# Edits to a minibinder against a bacterial Fis family transcriptional regulator

The target was a bacterial Fis family transcriptional regulator.

Target sequence: MPSSKREQARTDRRLVSALTHACETAKAEMPGFCWLTHEVDYAAFPASLQVVWVFDTLADKNAALARGLVERMIGLTVEALDDAQVSLSNPSAHVHVDCEELCLRENAGDWQQRIKRKYARRG

Starting binder sequence: SNRLPDREFARRLEEPIAPLFRIVREPEALDPAEVLRAARDFLREESRDPEFLALADAMEAMIENGESDAFSKMRIAGRVSRALQKWKARQ

The predicted pose of the binder on its target:
């Protein structure tokens, strides 16, 4: 568990680097996928870590779910977390699928607000 | 400058947009603000598509707010890539 601001920054850089690779893989494989992000409260790390995979439209998101791509997103997330030296006991509970269309409709496009309200968790 | 015909827009877009896909991985080689300005300016001058114009506004907001974190860069690159894919599919 990173216990200092310096160590937390190093952990976050490892997460960003590893999740960037996962994002690039998904752009090549998943129609309508746009980007992903993570959210963490280091006071409750690693259990607080959430990863949000963002598609363009609701239709794109629903098509990905219908094709079972959640399992691929979970697998890519686990690989990225392993690369970043982060261990989660139940990774599927930390992977979320969303879309720009819903963020625009519900939060005026404000992803920081949406992430904080919907996905920020201590565990 | 005049707005381009739709088929020429995609061809001409590659130069100002290609660096957007590199700003996450090459932070020392590329100034995010300069990359965003070039893409914003091209989109505003050459497109009438509401989505591309909204993306240009998003790029301006990123520049003004000094947003240079990896996920902001990843988001704008992903949105532009997707908008281009949709635009090409309509041609």
């Amino acid at each position: 568990m990173p216990s200092s601001k310096r160590e937390q920054a190093r952990t976050d850089r490892r997460l960003v680097s590893a999740l960037t690779h996962a994002c690039e893989t998904a752009k090549a494989e998943m129609p309508g996928f746009c980007w992903l992000t993570h959210e963490v409260d280091y006071a409750a790390f690693p259990a607080s870590l959430q990863v949000v995979w963002v598609f363009d439209t609701l239709a794109d998101k629903n098509a990905a779910l219908a094709r079972g791509l959640v399992e691929r997103m979970i697998g890519l997330t686990v690989e990225a977390l392993d690369d970043a030296q982060v261990s989660l006991s139940n990774p599927s509970a930390h992977v979320h699928v969303d879309c720009e269309e819903l963020c625009l409709r519900e939060n005026a496009g404000d992803w920081q607000q949406r992430i904080k309200r919907k996905y920020a968790r201590r565990g | 400058s005049n707005r381009l015909p739709d088929r020429e827009f995609a061809r001409r877009l590659e130069e100002p947009i290609a660096p957007l896909f590199r700003i996450v991985r090459e932070p020392e080689a590329l100034d995010p603000a300069e990359v965003l300005r070039a893409a914003r300016d091209f989109l505003r001058e050459e497109s009438r598509d509401p989505e591309f114009l909204a993306l240009a506004d998003a790029m301006e907001a990123m520049i003004e707010n000094g947003e240079s974190d990896a996920f902001s860069k990843m988001r704008i690159a992903g949105r532009v890539s997707r908008a281009l894919q949709k635009w090409k599919a309509r041609q």

All structures and binding effects described here were computed, and none should be read as an experimental measurement.

## 1. L30E

The L30E variant was predicted to bind about as tightly as its parent, the best design so far, which here was the starting sequence. Binder position 30 lay in a loop, where neither leucine nor glutamate kept in contact with the target. Elsewhere, binder Arg25 stopped packing against target His21, at no evident cost. The edit was not retained.

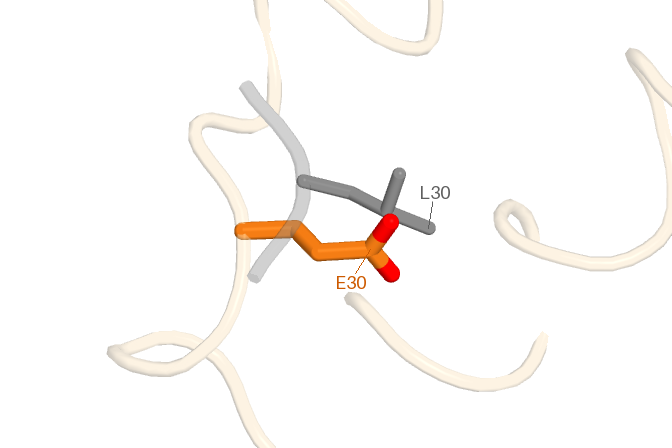
The L30E site, with the old side chain in gray and the new in orange; target residues, blue in other close-ups, were too distant to draw. These views use one predicted model apiece and draw its polar contacts as dashes; the text follows the consensus of the predictions, so the two can differ.

## 2. R25V, R75A and G78P

The sequence containing R25V, R75A and G78P was predicted to bind far more loosely and was discarded. It could not be placed reliably on the target. In the parent, Arg25 on helix 1 had hydrogen-bonded to target His21 and formed a salt bridge with target Glu24. Binder Arg75, on helix 4, had lain against the target's Trp35 and Trp111 while pairing with its Glu100. Valine and alanine could supply neither charge, and proline at position 78 may also have distorted helix 4.

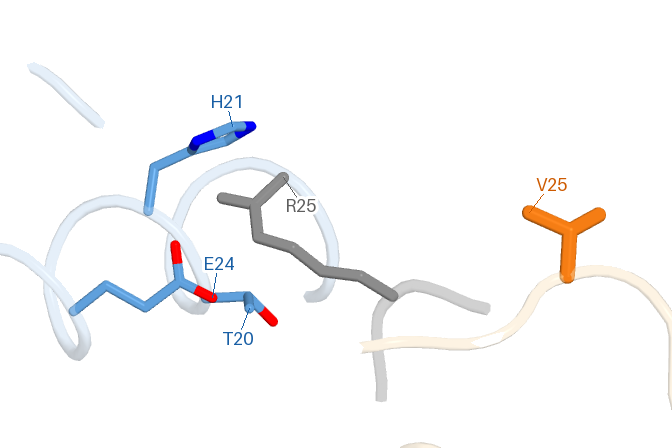
R25V, overlaid on the parent's pose, with target Thr20, His21 and Glu24.

## 3. R25T, R75M and R82A

When R25T, R75M and R82A were introduced, predicted binding weakened, and the parent was kept. The binder shifted, leaving its Thr25 only grazing target Arg13. Binder Met75 still lay against target Trp35 and Trp111 and also met Gln112, but had no charge to offer target Glu100. Further along helix 4, Ala82 kept contact with target Cys34 but lacked the arginine's salt bridges to target Asp56 and Asp60. New contacts in the shifted arrangement apparently did not make up for the lost charge pairing.

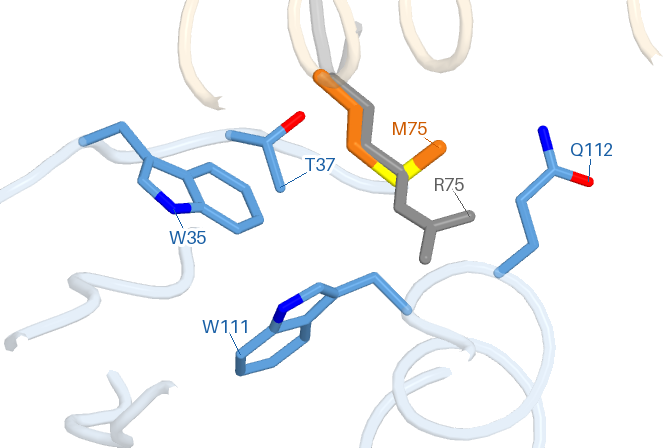
R75M, with the parent overlaid on the new pose, beside target Trp35, Thr37, Trp111 and Gln112.

## 4. R25S, F71K and R82Y

Against the parent, the variant with R25S, F71K and R82Y was a far weaker predicted binder and was set aside. No dependable complex emerged. The edits removed the arginines that had paired with target Glu24, Asp56 and Asp60, and put a charge on helix 4 where binder Phe71 had rested against target Thr37. Any of these changes could have contributed.

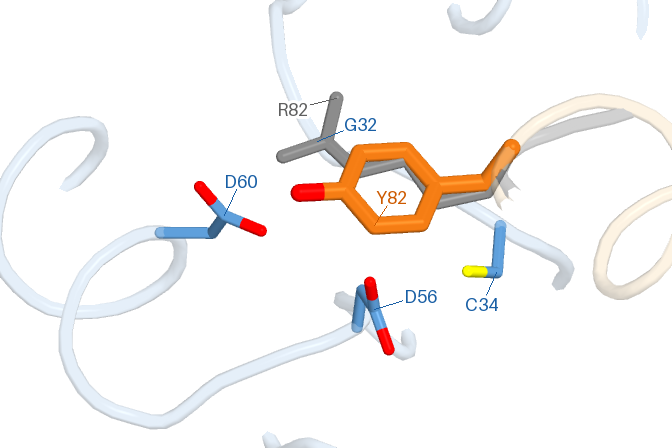
R82Y, overlaid on the parent's pose, with target Gly32, Cys34, Asp56 and Asp60.

## 5. S72H

The sequence containing S72H was predicted to bind far more tightly and became the new parent. Binder Ser72, on helix 4, had made no lasting contact with the target, whereas the larger histidine just reached target Gln112. A polar ring was a reasonable neighbour for a glutamine amide, but so slight a contact did not explain so large a gain.

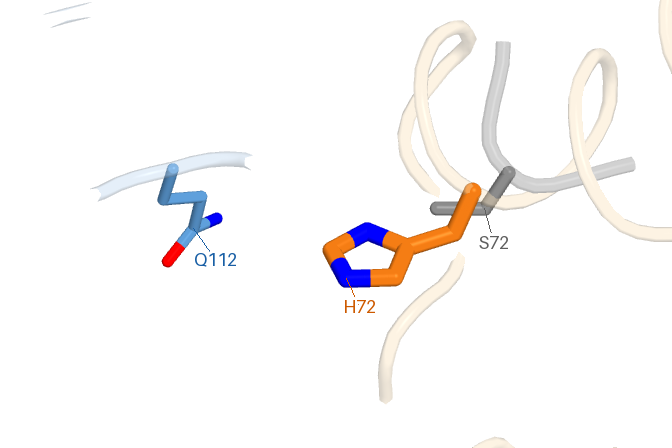
S72H beside target Gln112.

## 6. F71T, G78T and R79Y

With F71T, G78T and R79Y introduced into helix 4, modelled binding weakened sharply, and the edits were dropped. The variant's position on the target was uncertain. In the parent, Phe71 had nestled against target Trp35, Thr37 and Trp111, a largely aromatic surface that a small, polar threonine would probably cover poorly. The other edits added bulk near target Cys34 and removed a positive charge near target Glu100, so the cause could not be isolated.

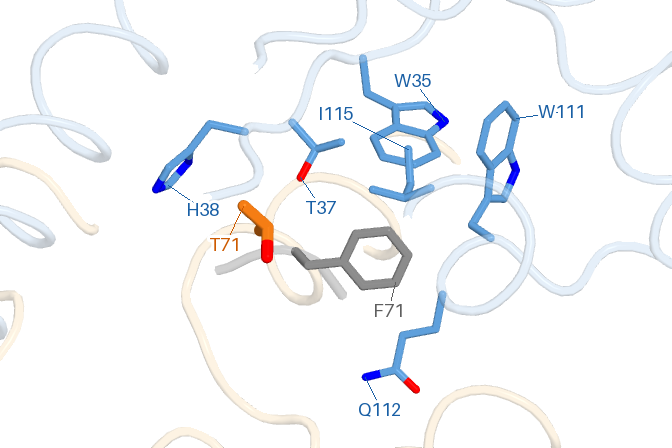
F71T among target Trp35, Thr37, His38, Trp111, Gln112 and Ile115.

## 7. A70S

The A70S variant and the parent were predicted to bind about equally, so the parent stood. At this helix 4 position, alanine and serine both sat against target Val16. Serine added little volume, which suggested that the site accepted a small side chain with or without a hydroxyl.

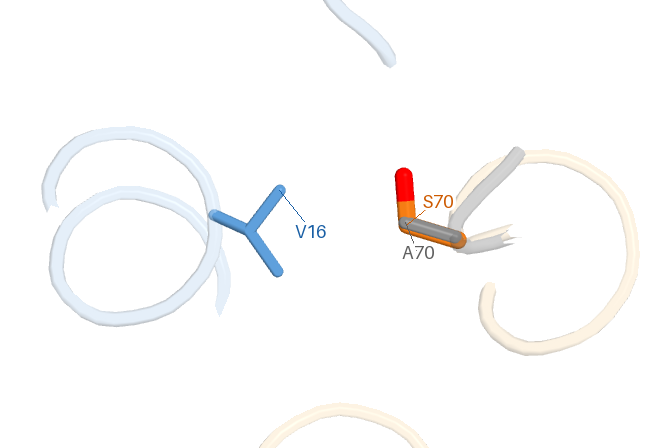
A70S beside target Val16.

## 8. R75K, A77V and R79E

The sequence containing R75K, A77V and R79E, all on helix 4, was computed to bind much more loosely and was not kept. Binder Lys75 still lay against target Trp35 and Trp111 but, despite its charge, did not reproduce the salt bridge to target Glu100. Binder Glu79 brought a negative charge close to that same glutamate, so local attraction had plausibly given way to repulsion. Binder Val77, like the alanine before it, only brushed target Lys27. Elsewhere, binder Ser81 gained contact with that lysine, while binder Met74 lost contact with target Cys23.

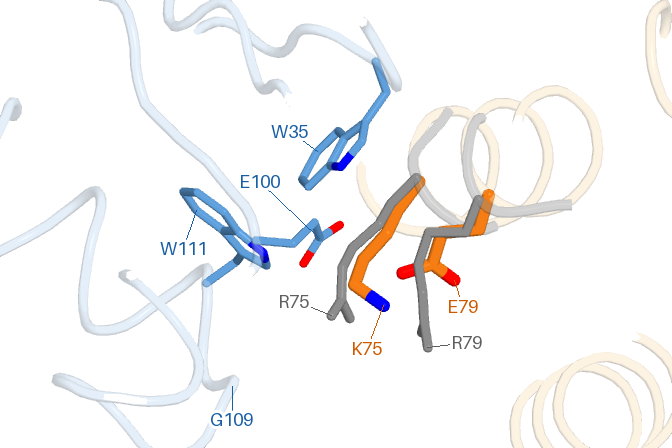
R75K and R79E with target Trp35, Glu100, Gly109 and Trp111.

## 9. V24E, A70V and R75Y

Introducing V24E, A70V and R75Y greatly weakened predicted binding, and the parent remained. With no trustworthy structure for the variant, only the old contacts offered clues. Glutamate placed a charge where binder Val24, on helix 1, had packed against target Thr20, and valine added branching beside target Val16. Tyrosine at position 75 might have suited the target's tryptophans, but could not form a salt bridge with its Glu100.

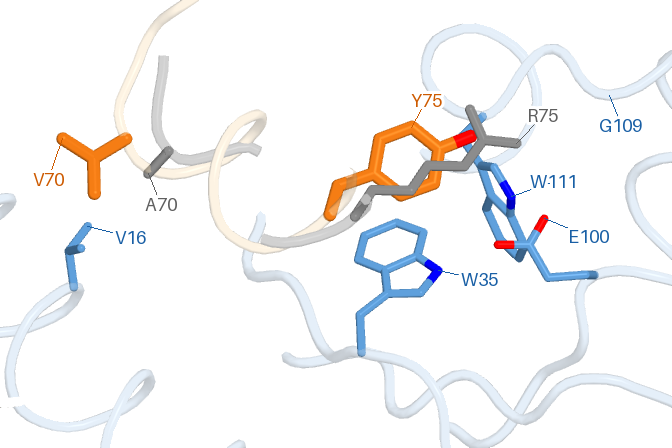
R75Y and A70V with target Val16, Trp35, Glu100, Gly109 and Trp111.

## 10. F21Y, M59L and H72S

Compared with the parent, the variant carrying F21Y, M59L and H72S was predicted to bind more tightly, and all three edits were carried forward. Binder Phe21, on helix 1, had lacked a persistent target contact, whereas Tyr21 settled against target Thr20, Glu24 and Lys27. Binder Ser81 also gained a hydrogen bond to that lysine. Position 59, on helix 3, stayed out of the interface, and restoring Ser72 gave up the light touch on target Gln112.

A ring lying along the carbon portions of polar side chains was a plausible source of the gain, although F21Y was not tested alone. Despite its earlier benefit, binder His72 was dispensable in this combination.

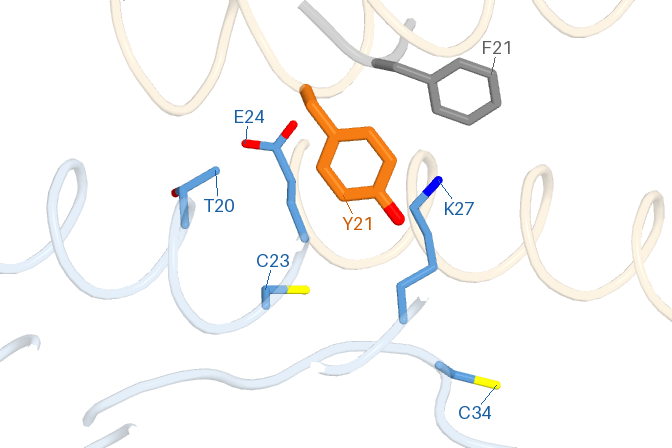
F21Y with target Thr20, Cys23, Glu24, Lys27 and Cys34.

## 11. R12Q, P16L and Y21F

The sequence containing R12Q, P16L and Y21F showed essentially unchanged predicted affinity and was not adopted. Binder positions 12 and 16, on helix 1, had no stable target contact before or after. Binder Phe21 now lay against target Thr20, Glu24 and Lys27 just as tyrosine had, so this packing did not require the hydroxyl. The hydrogen bond from binder Ser81 to target Lys27 disappeared, while binder Gln85 formed one to that lysine's backbone, perhaps an even exchange.

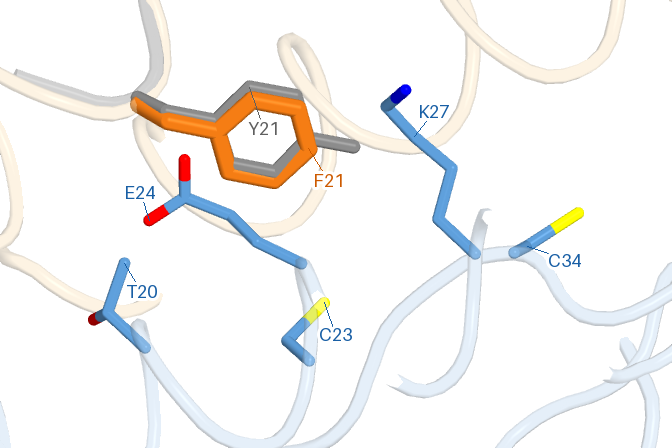
Y21F with target Thr20, Cys23, Glu24, Lys27 and Cys34.

## 12. P16L, Y21F and S68F

When P16L, Y21F and S68F were introduced, predicted binding improved, and this design became the parent. Binder Phe21 rested against target Glu24 and Lys27, though no longer against Thr20. Binder Arg25 gained contact with target Ser17, and binder Gln85 again hydrogen-bonded to the backbone of target Lys27. Neither position 16 nor loop position 68 steadily engaged the target, before or after. The design differed from the preceding one only in carrying Phe68 and keeping Arg12, and the contacts did not clearly explain its advantage.

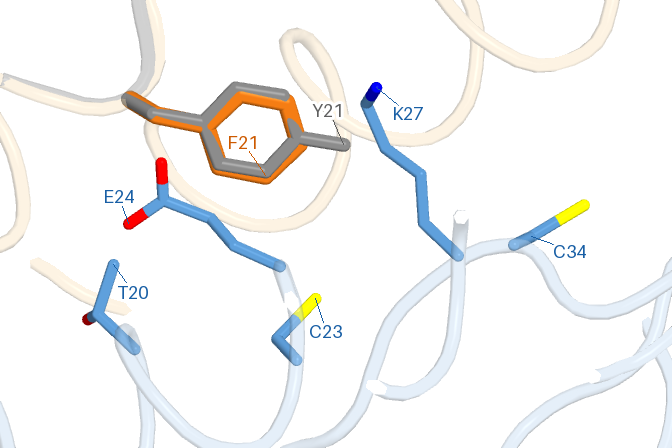
Y21F beside target Thr20, Cys23, Glu24, Lys27 and Cys34.

## 13. F71L, S81N and K86H

Relative to the parent, the variant with F71L, S81N and K86H was predicted to bind far more weakly and was discarded. Binder Leu71 kept the phenylalanine's contacts with target Trp35, Thr37 and Trp111 and added Gln112, while binder Asn81 stayed against target Lys27. Late in helix 4, however, His86 scarcely reached target Asp56, with which lysine had formed a salt bridge. Binder Val24 also parted from target Thr20, and binder Gln85 lost its hydrogen bond. Replacing lysine with a mostly neutral histidine was one likely cost, although leucine may also have matched the tryptophans less well than a ring did.

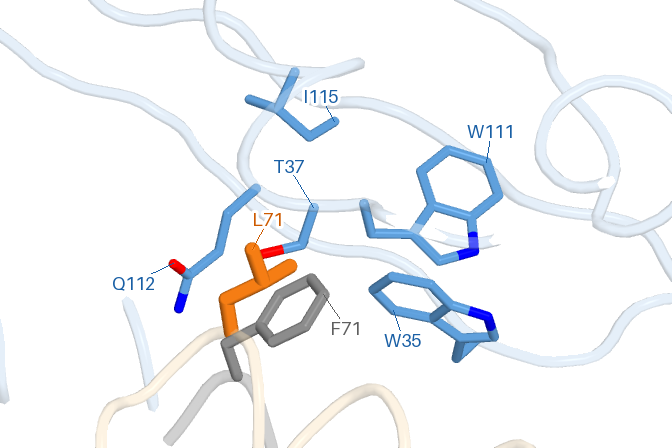
F71L among target Trp35, Thr37, Trp111, Gln112 and Ile115.

## 14. M74I, G78I and R82Q

The sequence containing M74I, G78I and R82Q was expected to bind far more loosely and was not retained. It yielded no reliable binding arrangement. In the parent's helix 4, Met74 had fitted among target Thr20, Cys23 and Leu36, and Gly78 had skimmed target Cys34 and Trp35. Branched isoleucine may have lacked methionine's flexible reach at the first site and crowded the second. Glutamine at position 82 also removed the charge that had paired with target Asp56 and Asp60.

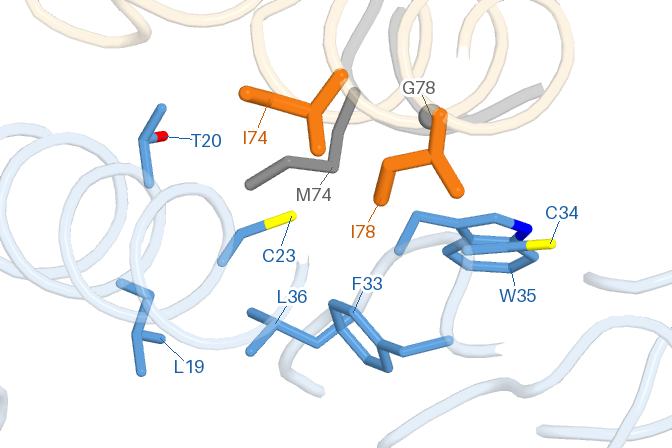
M74I and G78I, overlaid on the parent's pose, with target Leu19, Thr20, Cys23, Phe33, Cys34, Trp35 and Leu36.

## 15. R25H, R75S and K86S

Once R25H, R75S and K86S were introduced, computed binding fell steeply, and the parent was kept. The binder's placement was left unresolved. Each replaced residue had formed a salt bridge: binder Arg25 with target Glu24, binder Arg75 with target Glu100, and binder Lys86 with target Asp56. The result was consistent with a need for positive charges opposite these acidic residues, but did not show which mattered most.

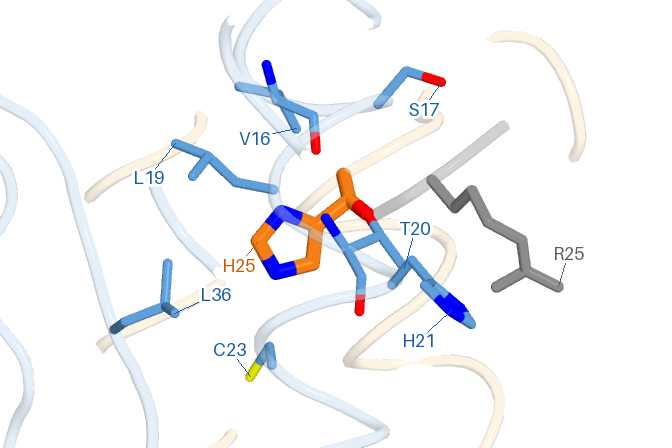
R25H with target Val16, Ser17, Leu19, Thr20, His21, Cys23 and Leu36.

## 16. R75S

Set against the parent, the R75S variant was predicted to bind much more weakly and was dropped. Serine still touched target Trp35, but lost target Trp111 and offered target Glu100 a hydrogen bond in place of a salt bridge. The binder shifted, gaining some contacts while its Phe21, Val24 and Arg25 parted from target Glu24, Thr20 and Ser17, respectively. This single edit isolated the importance of binder Arg75, which probably served both as a long surface against the tryptophans and as a charged partner for the glutamate.

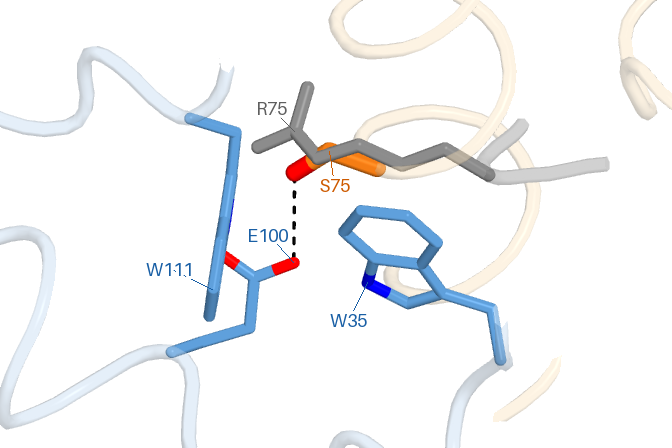
R75S with target Trp35, Glu100 and Trp111.

## 17. F21Y, R75A and G78L

The sequence containing F21Y, R75A and G78L was modelled as binding far more loosely and was set aside. No credible complex was obtained. Tyrosine at binder position 21 had earlier been accommodated against target Glu24 and Lys27, making it an unlikely cause. Shortening binder Arg75 could have sufficed, given the previous design, although leucine at position 78 may also have crowded target Cys34 and Trp35.

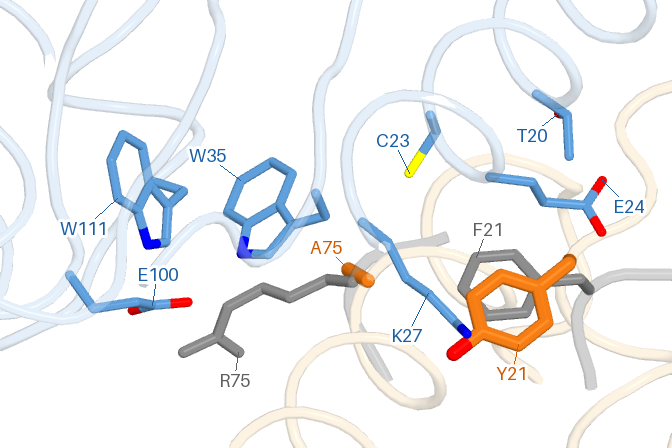
F21Y and R75A, overlaid on the parent's pose, with target Thr20, Cys23, Glu24, Lys27, Trp35, Glu100 and Trp111.

## 18. K86A

When K86A was introduced, predicted binding weakened greatly, and the lysine was kept. Alanine had neither the length nor the charge to replace the salt bridge to target Asp56, and the variant could not be positioned with any certainty. That pairing had been the only steady target contact of binder Lys86, which suggested that it helped anchor the end of helix 4.

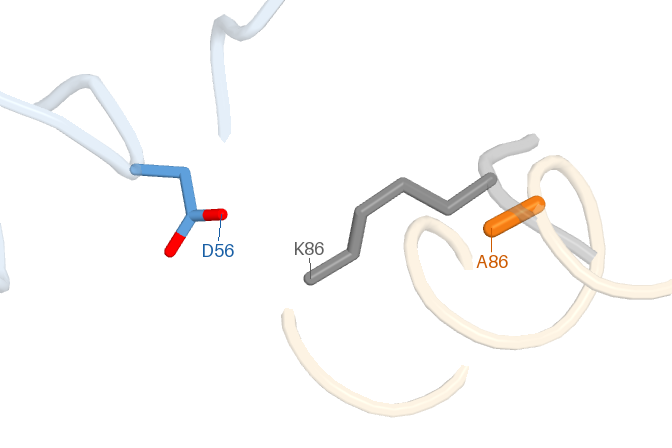
K86A beside target Asp56.

## 19. R25K

The R25K variant roughly matched the parent in predicted binding and did not replace it. Binder Lys25 preserved the salt bridge to target Glu24 and the packing against target Thr20, losing only the contact with target Ser17. Either long, positively charged side chain therefore appeared adequate at this helix 1 position.

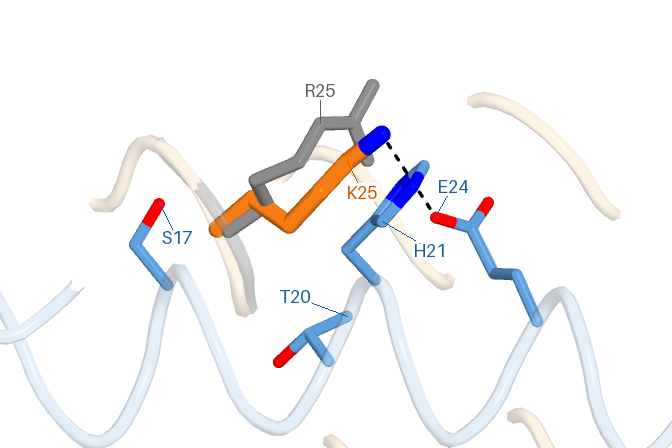
R25K with target Ser17, Thr20, His21 and Glu24.

## The final design and what the target favored

The best design overall was design 12, which was predicted to bind far more tightly than the starting sequence.

Final binder sequence: SNRLPDREFARRLEELIAPLFRIVREPEALDPAEVLRAARDFLREESRDPEFLALADALEAMIENGEFDAFSKMRIAGRVSRALQKWKARQ

It differed from the start by P16L, M59L and S68F, since positions 21 and 72 had reverted. None of the three new residues steadily contacted the target. They may have acted indirectly, through the binder's shape or stability, but the contacts did not establish how.

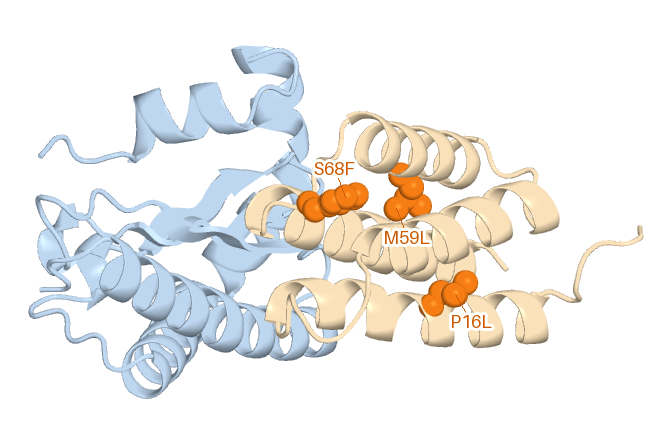
The final complex, with the target in pale blue, the binder in pale orange and the side chains that differed from the start as orange spheres.

The predictions favored a binder that met the target's acidic residues with long, positively charged side chains. The evidence was firmest for binder Arg75, spanning target Trp35, Trp111 and Glu100, and for binder Lys86, opposite target Asp56. Binder Arg82, paired with target Asp56 and Asp60, also appeared valuable, although it was only changed alongside other residues. At binder position 25, either arginine or lysine served target Glu24.

For packing, the favored designs kept binder Phe71 against the target's tryptophans, a flexible Met74 against the target's Thr20, Cys23 and Leu36, and a nonpolar Val24 beside the same threonine. Phenylalanine or tyrosine at binder position 21 covered target Glu24 and Lys27. These preferences rested on combined edits, whereas single edits showed that alanine or serine suited position 70 and that histidine at 72 helped the starting sequence.

The predictions argued against shortening and neutralizing binder Arg75 or Lys86. More tentatively, they disfavored an acidic residue near target Glu100, a polar or charged replacement for binder Phe71, and proline or added bulk at binder Gly78.